# Antibody variants against a Sphingomonas DUF6894 family protein

The target, a DUF6894 family protein from Sphingomonas: MPHYFFHTANGERHRDRSGVDLPDDAAARVEAIRFTGAVMTDEPDVLWDGRDFRVEVTDAEQRPLFTIITLAVDAPRFASE

The starting antibody Fv, with VH and VL each numbered sequentially: VH: QVQLVESGPEMRKPGESLKISCKTSGYSSIFEHIAWVRQLPGKGLQWMGIISLLFGTVRYHPSVQGHVTMSTDSSLTTAYLQWSSLKASDTGIYYCARSRYLELPLFGFDSWGQGTLVTVSS VL: DIQLTQSPDSLAVSLGERATINCKSSQSLFDSFYDQHVLAWYQHKSGQPPKLLFFWASTRASGVSDRFSGSGSGTDFTLTIDNLQAEDVALYYCQHRYRLRYNFGQGTKLEIK

Predicted structure:
């Protein structure tokens, strides 16, 4: 089973030293989405104050496959009259 | 494969402080959570709280909020459970347990420490 | 908070027979993001740490015997142990998770009749 690494960043990078075995790249994409969603659900504060959350997925040879970038953008505020 | 190894049994008097530990034995991932689950005499399992190794975020059960502190070391391989002032009613067995974001949904504790017996008596 | 109530509090079942343990929640445990019921089952034998049996109500954890099955939906869940063995004597717990918060049912004690 192919091995994938899920490196993350939220201001600072965190390397995934363990990785996971998944059947193929399509499974890695699904897992990355589920992982990102679980983190956002558990950690609702990670995106605010101009930060983003990134998941960079590589294969076993450390070749980049894709990156998921999650960010929140506040709407412009107008002064109340 | 991954084992959680807890610190040894502790005996204390009420009012004393205590810090117990839970170490991963083997290769671990920063994408894990460490929960603390206790069993008081004559009671069932009670979840006390959980700490995210990735972000350091802590969630406490209301019954222990303000009474215990959960933390990690700088290497993120050890989780701690700490009391500043123990009560006799804290006597019990304290388990650490792991859940993971990857491979499996994080909806189960798939690895557990052996338990730490904490005895608090005069 | 979602409450989990197990029934019975204890039961005794003859070797080789079927044991049935129920868990009822105060609210539906269905999570539309995961398309799953967020409920786990654990076995806790004296002198040992708890062992995960099932998550998502019916998904078997690694190393769990085929004699065990988990089922149910909404608010009603069941752990079934077929062909009961002496080694199955334990306390059994259901558990729910929501956003890094967990709770256990009160437990069910299973004994050999």
């Amino acid at each position: 089973m192919p091995h994938y690494f899920f490196h993350t960043a939220n201001g600072e990078r965190h390397r995934d030293r363990s990785g996971v075995d998944l059947p193929d790249d399509a499974a890695a994409r699904v897992e990355a989405i589920r992982f990102t969603g679980a983190v956002m659900t558990d950690e609702p504060d990670v995106l605010w104050d101009g930060r983003d959350f990134r998941v960079e997925v590589t294969d076993a040879e450390q070749r980049p496959l894709f990156t998921i970038i999650t960010l929140a953008v506040d709407a412009p505020r107008f002064a109340s009259e | 494969q991954v084992q959680l190894v807890e610190s040894g049994p502790e005996m204390r008097k009420p009012g004393e402080s205590l810090k117990i530990s839970c170490k991963t034995s083997g290769y671990s991932s920063i994408f894990e959570h460490i929960a603390w689950v206790r069993q008081l005499p004559g009671k069932g399992l009670q979840w006390m709280g959980i700490i995210s190794l990735l972000f350091g975020t802590v969630r406490y059960h209301p019954s222990v909020q303000g009474h215990v502190t959960m933390s990690t070391d700088s290497s993120l391989t050890t989780a701690y459970l700490q009391w500043s002032s123990l009560k006799a009613s804290d006597t019990g067995i304290y388990y650490c347990a792991r859940s993971r974001y990857l491979e499996l949904p994080l909806f189960g504790f798939d690895s557990w420490g052996q338990g730490t017996l904490v005895t608090v008596s005069s | 908070d979602i409450q989990l109530t197990q029934s019975p509090d204890s039961l005794a079942v003859s070797l080789g027979e079927r044991a049935t343990i129920n868990c009822k929640s105060s609210q539906s445990l269905f999570d539309s993001f995961y398309d799953q019921h967020v409920l786990a089952w654990y076995q806790h034998k004296s002198g040992q740490p708890p062992k995960l049996l099932f998550f998502w109500a019916s998904t078997r954890a690694s190393g769990v015997s085929d004699r065990f099955s988990g089922s149910g939906s909404g608010t009603d869940f069941t752990l079934t142990i077929d062909n009961l063995q002496a080694e199955d004597v334990a306390l059994y717990y259901c558990q729910h998770r929501y956003r890094l918060r967990y709770n256990f049912g009160q437990g069910t004690k299973l004994e050999i009749k």

All structures here are predictions, and every outcome comes from a computer model's scoring of them, not from measurement.

## CDR-H1 and CDR-H3

What happens with VH tyrosine 27 to phenylalanine and VH serine 28 to glycine? The tyrosine lies against target Arg17, and the serine grazes target Ser18.

Result: The variant is inferior by the score to the starting design, which stays the reference. The model cannot place it reliably. Glycine may loosen the loop, but the contacts offer no clear explanation.

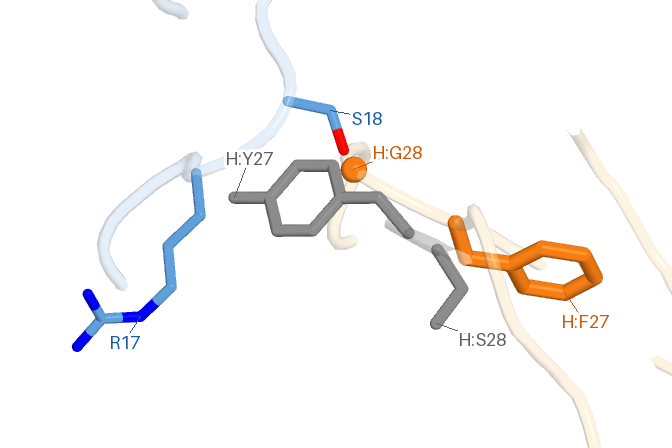
VH tyrosine 27 to phenylalanine and serine 28 to glycine, overlaid on the reference pose near target Arg17 and Ser18, with old side chains gray, new ones orange and target residues blue. Each close-up shows one of several predicted models, with close polar atoms joined by dashes; a bond that most other predictions lack is treated as absent in the text.

How do VH tyrosine 101 to leucine and VH glutamate 103 to glycine fare? The tyrosine rests on target Phe35, Ala38, Val39 and Asp42, hydrogen bonding to the last. The glutamate touches target Val20, and its backbone bonds to target Glu31.

Result: By the score, this pair is inferior, and its pose is uncertain. Leucine lacks both the broad ring and the hydroxyl, a plausible cost alongside glycine's flexibility.

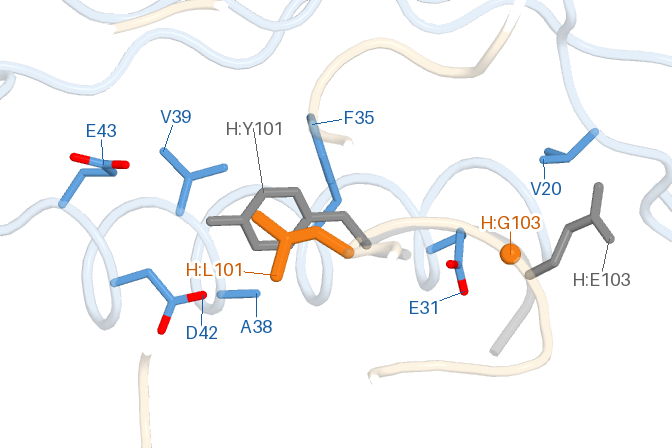
VH tyrosine 101 to leucine and glutamate 103 to glycine, with target Val20, Glu31, Phe35 and Asp42.

## CDR-H2 and the surrounding loops

What about VH phenylalanine 55 to threonine with VL tyrosine 34 to serine? The phenylalanine nestles among target Val39, Glu43, Val46 and Phe53, while the tyrosine only brushes target Ala38.

Result: The variant scores as inferior, with no dependable placement. Small, polar threonine probably covers this mostly greasy patch poorly, though the VL change may contribute.

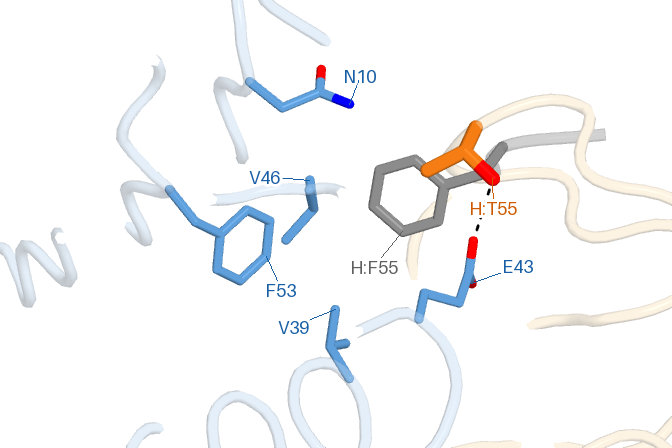
VH phenylalanine 55 to threonine, with target Val39, Glu43, Val46 and Phe53.

What follows from VH histidine 33 to lysine and VH tyrosine 101 to lysine? The histidine has no lasting target contact, whereas the tyrosine spans the target helix from Phe35 to Asp42.

Result: This variant is far inferior by the score, and its position is unresolved. Lysine could in principle pair with target Asp42, but a charged chain seems a poor substitute for a ring over nonpolar residues.

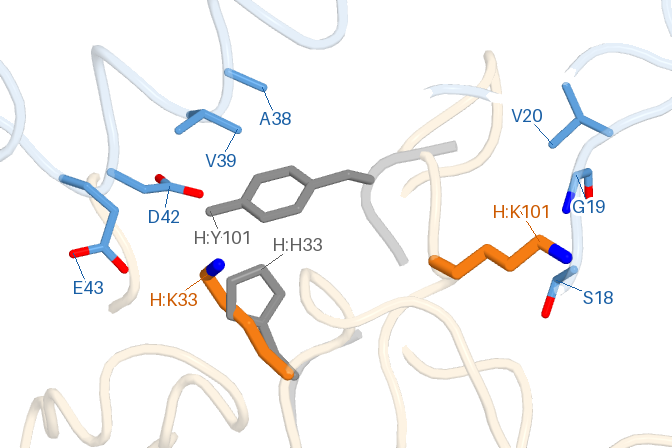
VH histidine 33 and tyrosine 101, each to lysine, overlaid on the reference pose near target Val20, Ala38, Val39 and Asp42.

How does the model judge VH serine 28 to isoleucine with VH phenylalanine 55 to tyrosine? The serine skims target Ser18, and the phenylalanine sits against target Val39, Glu43, Val46 and Phe53.

Result: The score marks it inferior, and no trustworthy pose emerges. Tyrosine keeps the ring, so its hydroxyl may fit badly here, or the bulkier isoleucine may be responsible.

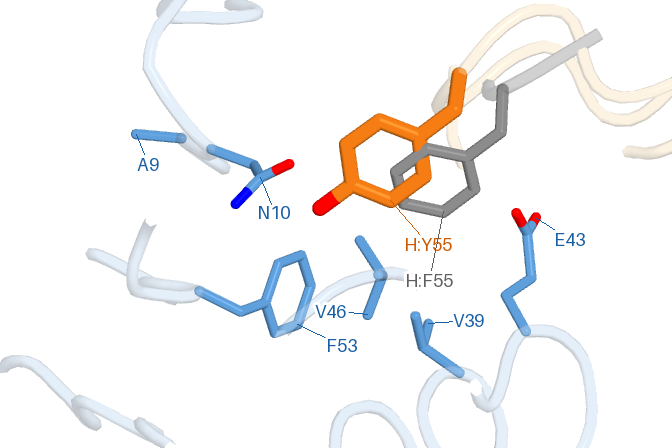
VH phenylalanine 55 to tyrosine, with target Asn10, Val39, Glu43, Val46 and Phe53.

What comes of VH phenylalanine 31 to valine and VL leucine 100 to tyrosine? The phenylalanine meets target Thr8, Asp16 and Phe35, and the leucine leans on target Asp42.

Result: The pair proves far inferior by the score, without a reliable structure. Valine may be too short to replace the ring, and tyrosine may crowd the leucine's site.

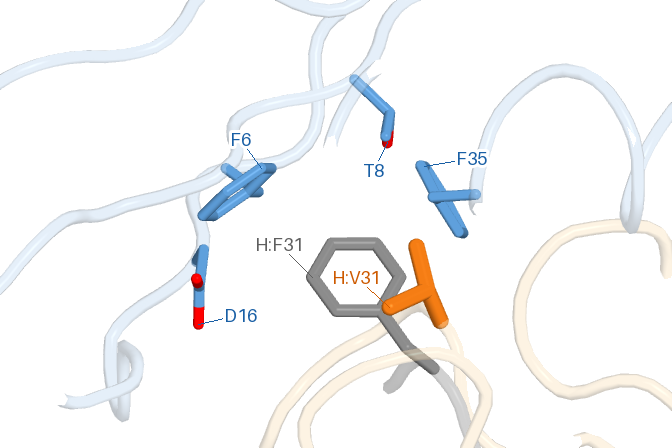
VH phenylalanine 31 to valine, with target Phe6, Thr8, Asp16 and Phe35.

Where do VH phenylalanine 55 to isoleucine and VH leucine 102 to glycine lead? The phenylalanine covers the patch around target Val46 and Phe53, and the leucine touches target Phe6, Val20 and Phe35.

Result: By the score, the variant is far inferior, and its placement is doubtful. Isoleucine is nonpolar but differently shaped, and glycine has no side chain, so two hydrophobic contacts probably suffer together.

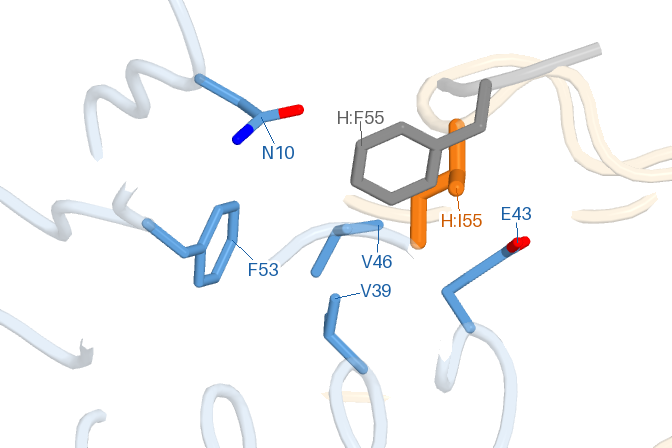
VH phenylalanine 55 to isoleucine, overlaid on the reference pose near target Val39, Val46 and Phe53.

What if VH serine 28 to leucine accompanies VH tyrosine 101 to lysine? The serine is at the fringe by target Ser18, and the tyrosine lies along the target helix, bonded to Asp42.

Result: This combination is far inferior by the score, and the model settles on no pose. Both variants with this lysine fare alike, which points toward the lost tyrosine without isolating it.

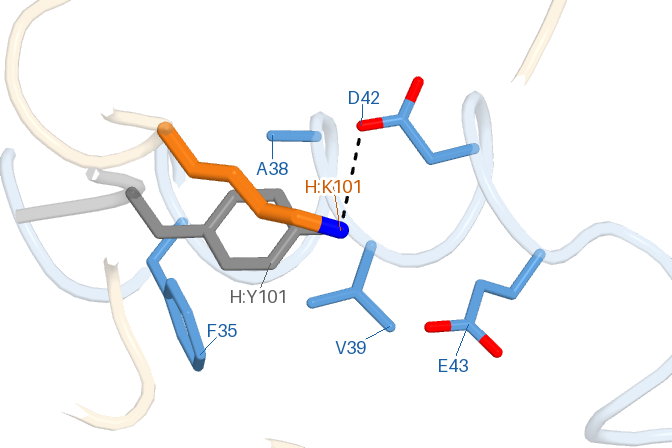
VH tyrosine 101 to lysine, with target Phe35, Ala38, Val39 and Asp42.

What is the effect of VH isoleucine 30 to valine and VH leucine 54 to methionine? Both original residues rest against target His14.

Result: The variant is superior by the score and becomes the reference, carrying both changes forward. VH Val30 still touches target His14, while VH Met54 reaches target Phe35 and Phe53. Methionine's longer, flexible chain likely suits these aromatic rings, although the valine may share the credit.

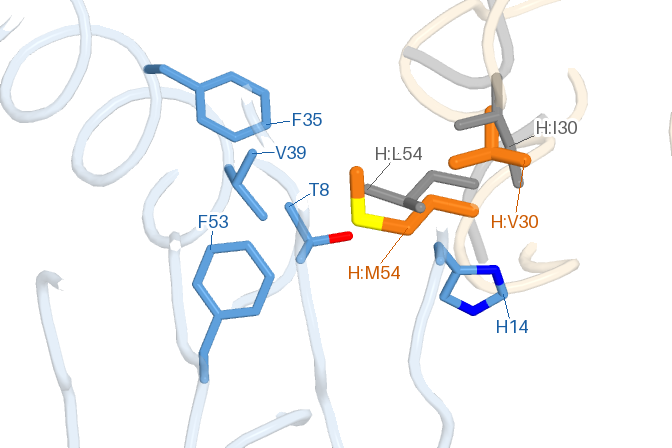
VH leucine 54 to methionine and isoleucine 30 to valine, with target His14, Phe35 and Phe53.

## Around target Asp42 and Glu43

How do VH tyrosine 101 to arginine and VL leucine 100 to arginine compare with the reference? Both original residues contact target Asp42, and the tyrosine also covers target Phe35, Ala38 and Val39.

Result: The score rates the variant far inferior, and its pose cannot be trusted. VL Arg97 already pairs with target Asp42, so further positive charge may add little while displacing nonpolar contact.

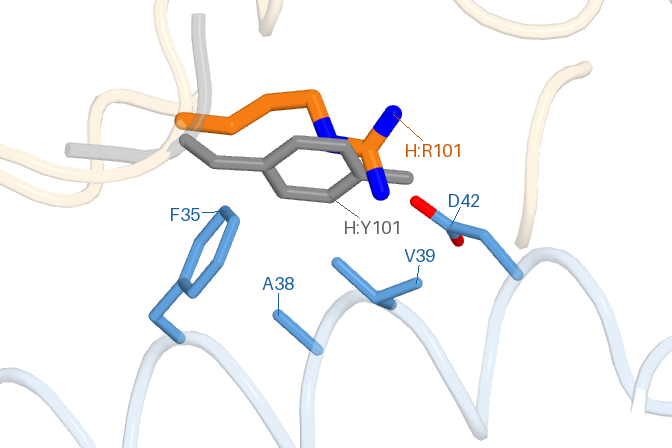
VH tyrosine 101 to arginine, overlaid on the reference pose near target Phe35, Ala38, Val39 and Asp42.

What do VH arginine 59 to histidine and VH tyrosine 101 to methionine do? The arginine hydrogen bonds to the backbone of target Asp42, and the tyrosine bonds to the same residue while covering the helix.

Result: Together they are far inferior by the score, with no credible placement. Histidine has less reach than arginine and methionine lacks a hydroxyl, so both bonds may be lost.

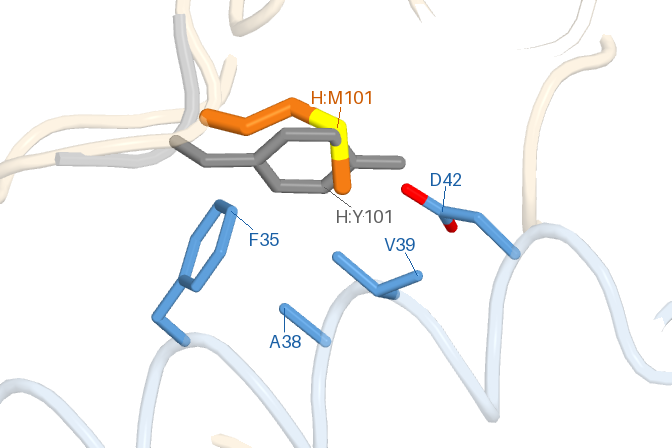
VH tyrosine 101 to methionine, with target Phe35, Ala38, Val39 and Asp42.

What happens with VH phenylalanine 31 to tyrosine and VH glutamate 103 to alanine? In the reference, the phenylalanine touches target Phe6, Thr8, Asp16 and Phe35, and the glutamate touches target Val20.

Result: By the score this variant is superior, and it becomes the reference. VH Tyr31 lies against target Phe35, Val39 and Glu43, hydrogen bonding to Glu43, and VH Ala103 keeps target Val20. Target Arg34 gains contacts with VH Leu106 and VL Tyr34, plus a backbone hydrogen bond with VH Tyr101. Meanwhile, VH Arg59 loses its bond and VH Tyr101 leaves target Val39. The added hydroxyl may help, as may removing a negative charge near target Glu31 without resorting to glycine.

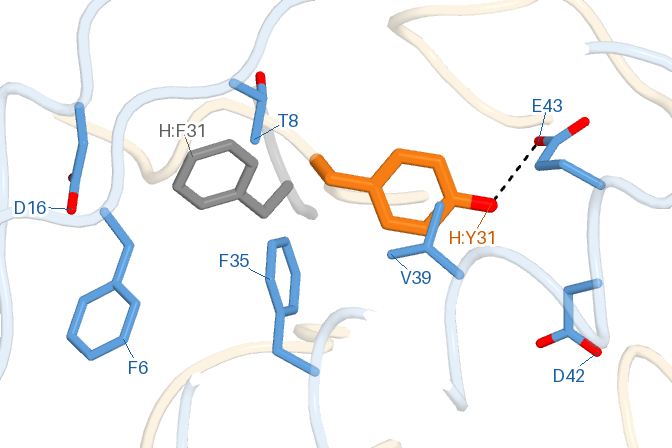
VH phenylalanine 31 to tyrosine, with target Asp16, Phe35, Val39 and Glu43.

How do VH arginine 59 to threonine and VL leucine 100 to proline fare? The arginine now has no persistent target contact, and the leucine still leans on target Asp42.

Result: The variant comes out far inferior by the score, its pose undetermined. Proline may distort CDR-L3, or the arginine may matter in ways its contacts do not show.

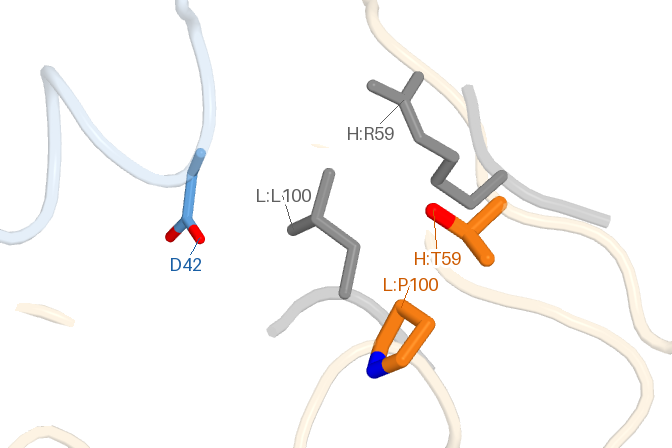
VL leucine 100 to proline and VH arginine 59 to threonine, with target Asp42.

What about VH serine 29 to alanine with VL leucine 100 to aspartate? The serine lightly touches target Asp16 and Ser18, and the leucine abuts target Asp42.

Result: The score puts this variant far inferior to the reference. VH Ala29 grazes target Asp16, and VL Asp100 makes no stable target contact. VH Arg59 regains its bond, but VH Tyr101 and Leu106 lose their links to target Arg34. Losing the leucine's contact is a likely cost, perhaps compounded by repulsion between the two aspartates.

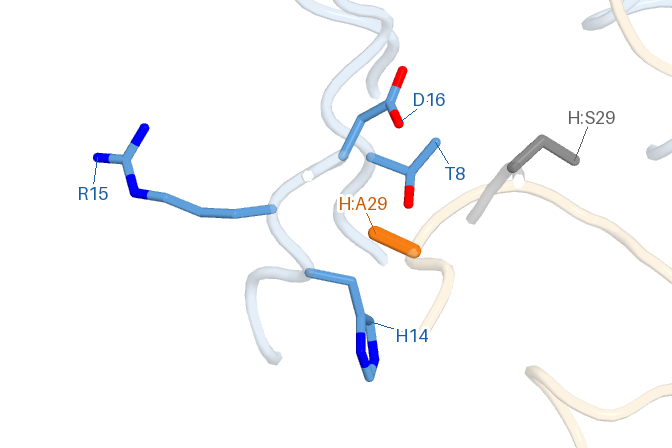
VH serine 29 to alanine, with the reference overlaid on the new pose near target His14, Arg15 and Asp16.

## The target loop from His14 to Ser18

What follows from VH tyrosine 27 to isoleucine and VH glutamate 32 to aspartate? The tyrosine now only brushes target Arg17 and Ser18, and the glutamate has no regular target partner.

Result: Superior by the score, this variant takes over as the reference. VH Ile27 forms a backbone hydrogen bond with target Ser18, while VH Asp32 remains without a partner. VH Tyr31 leaves target Val39 and Glu43 for Val20 and Asp16, hydrogen bonding to Asp16. The gain may reflect CDR-H1 settling differently against the target, and either change could drive that.

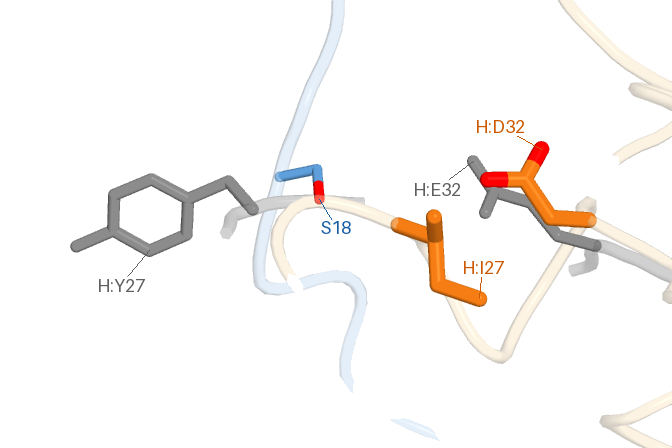
VH tyrosine 27 to isoleucine and glutamate 32 to aspartate, with the previous reference overlaid on the new pose near target Ser18.

What comes of VH methionine 54 to leucine and VL arginine 99 to glycine? The methionine currently contacts target Thr8, His14 and Phe53, and the arginine rests on target Thr41.

Result: The pair is far inferior by the score and is not kept. VH Leu54 retains only target His14, and VL Gly99 just skims target Asp42. VH Ser28 loses a hydrogen bond to target Asp16, VH Val30 loses target Phe35, and VH Phe55 loses target Asn10. Leucine again seems short of reach, though removing the arginine may also count.

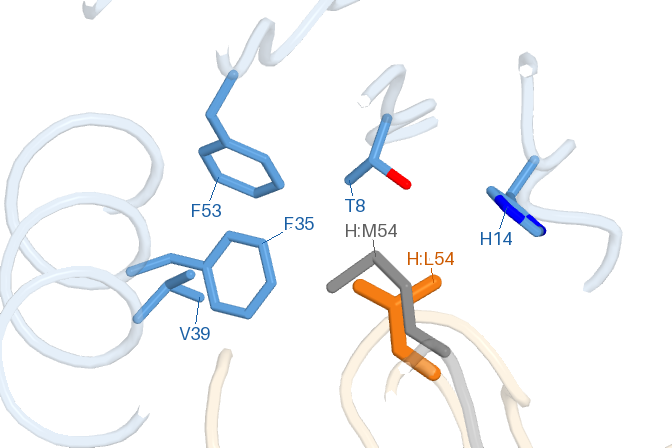
VH methionine 54 to leucine, with target Thr8, His14 and Phe53.

## The whole interface

The best design carries VH Ile27, Val30, Tyr31, Asp32, Met54 and Ala103, with VL unchanged. It is far superior to the start by the score, and its interface is predicted with confidence.

Its sequence: VH: QVQLVESGPEMRKPGESLKISCKTSGISSVYDHIAWVRQLPGKGLQWMGIISLMFGTVRYHPSVQGHVTMSTDSSLTTAYLQWSSLKASDTGIYYCARSRYLALPLFGFDSWGQGTLVTVSS VL: DIQLTQSPDSLAVSLGERATINCKSSQSLFDSFYDQHVLAWYQHKSGQPPKLLFFWASTRASGVSDRFSGSGSGTDFTLTIDNLQAEDVALYYCQHRYRLRYNFGQGTKLEIK

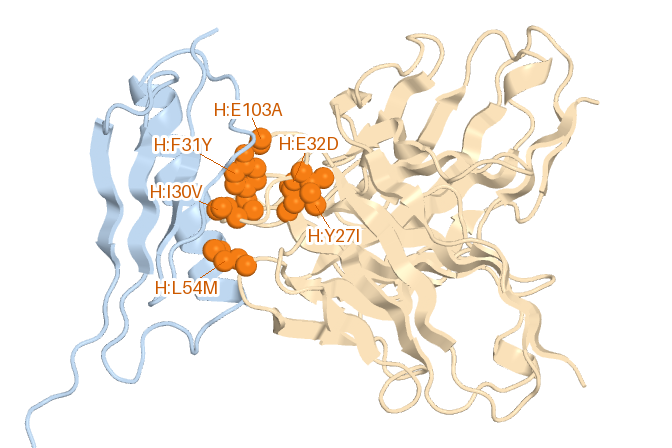
The final complex, with the target pale blue, the binder pale orange and side chains that differ from the start as orange spheres.

What does this target want from a binder? Because changes come in pairs, each preference is an inference. The predictions favor nonpolar cover for target Phe6, Val20, Phe35 and Phe53: a ring at VH 31, leucine at VH 102, flexible methionine at VH 54 and phenylalanine at VH 55. Small nonpolar residues fit at VH 30 and 103.

They also favor polar partners around that core. Target Asp42 takes a hydrogen bond from VH Tyr101 and a salt bridge from VL Arg97, with VL Leu100 alongside. Target Asp16 bonds to VH Ser28 and Tyr31, target Ser18 to VH Ile27 through a backbone bond, and target Glu43 to VH Thr57.

The predictions argue against replacing VH Tyr101, VH Phe55 or VL Leu100, and against trading interface side chains for glycine. Despite the nearby acidic residues, they also disfavor putting positive charge where a ring or leucine already fits.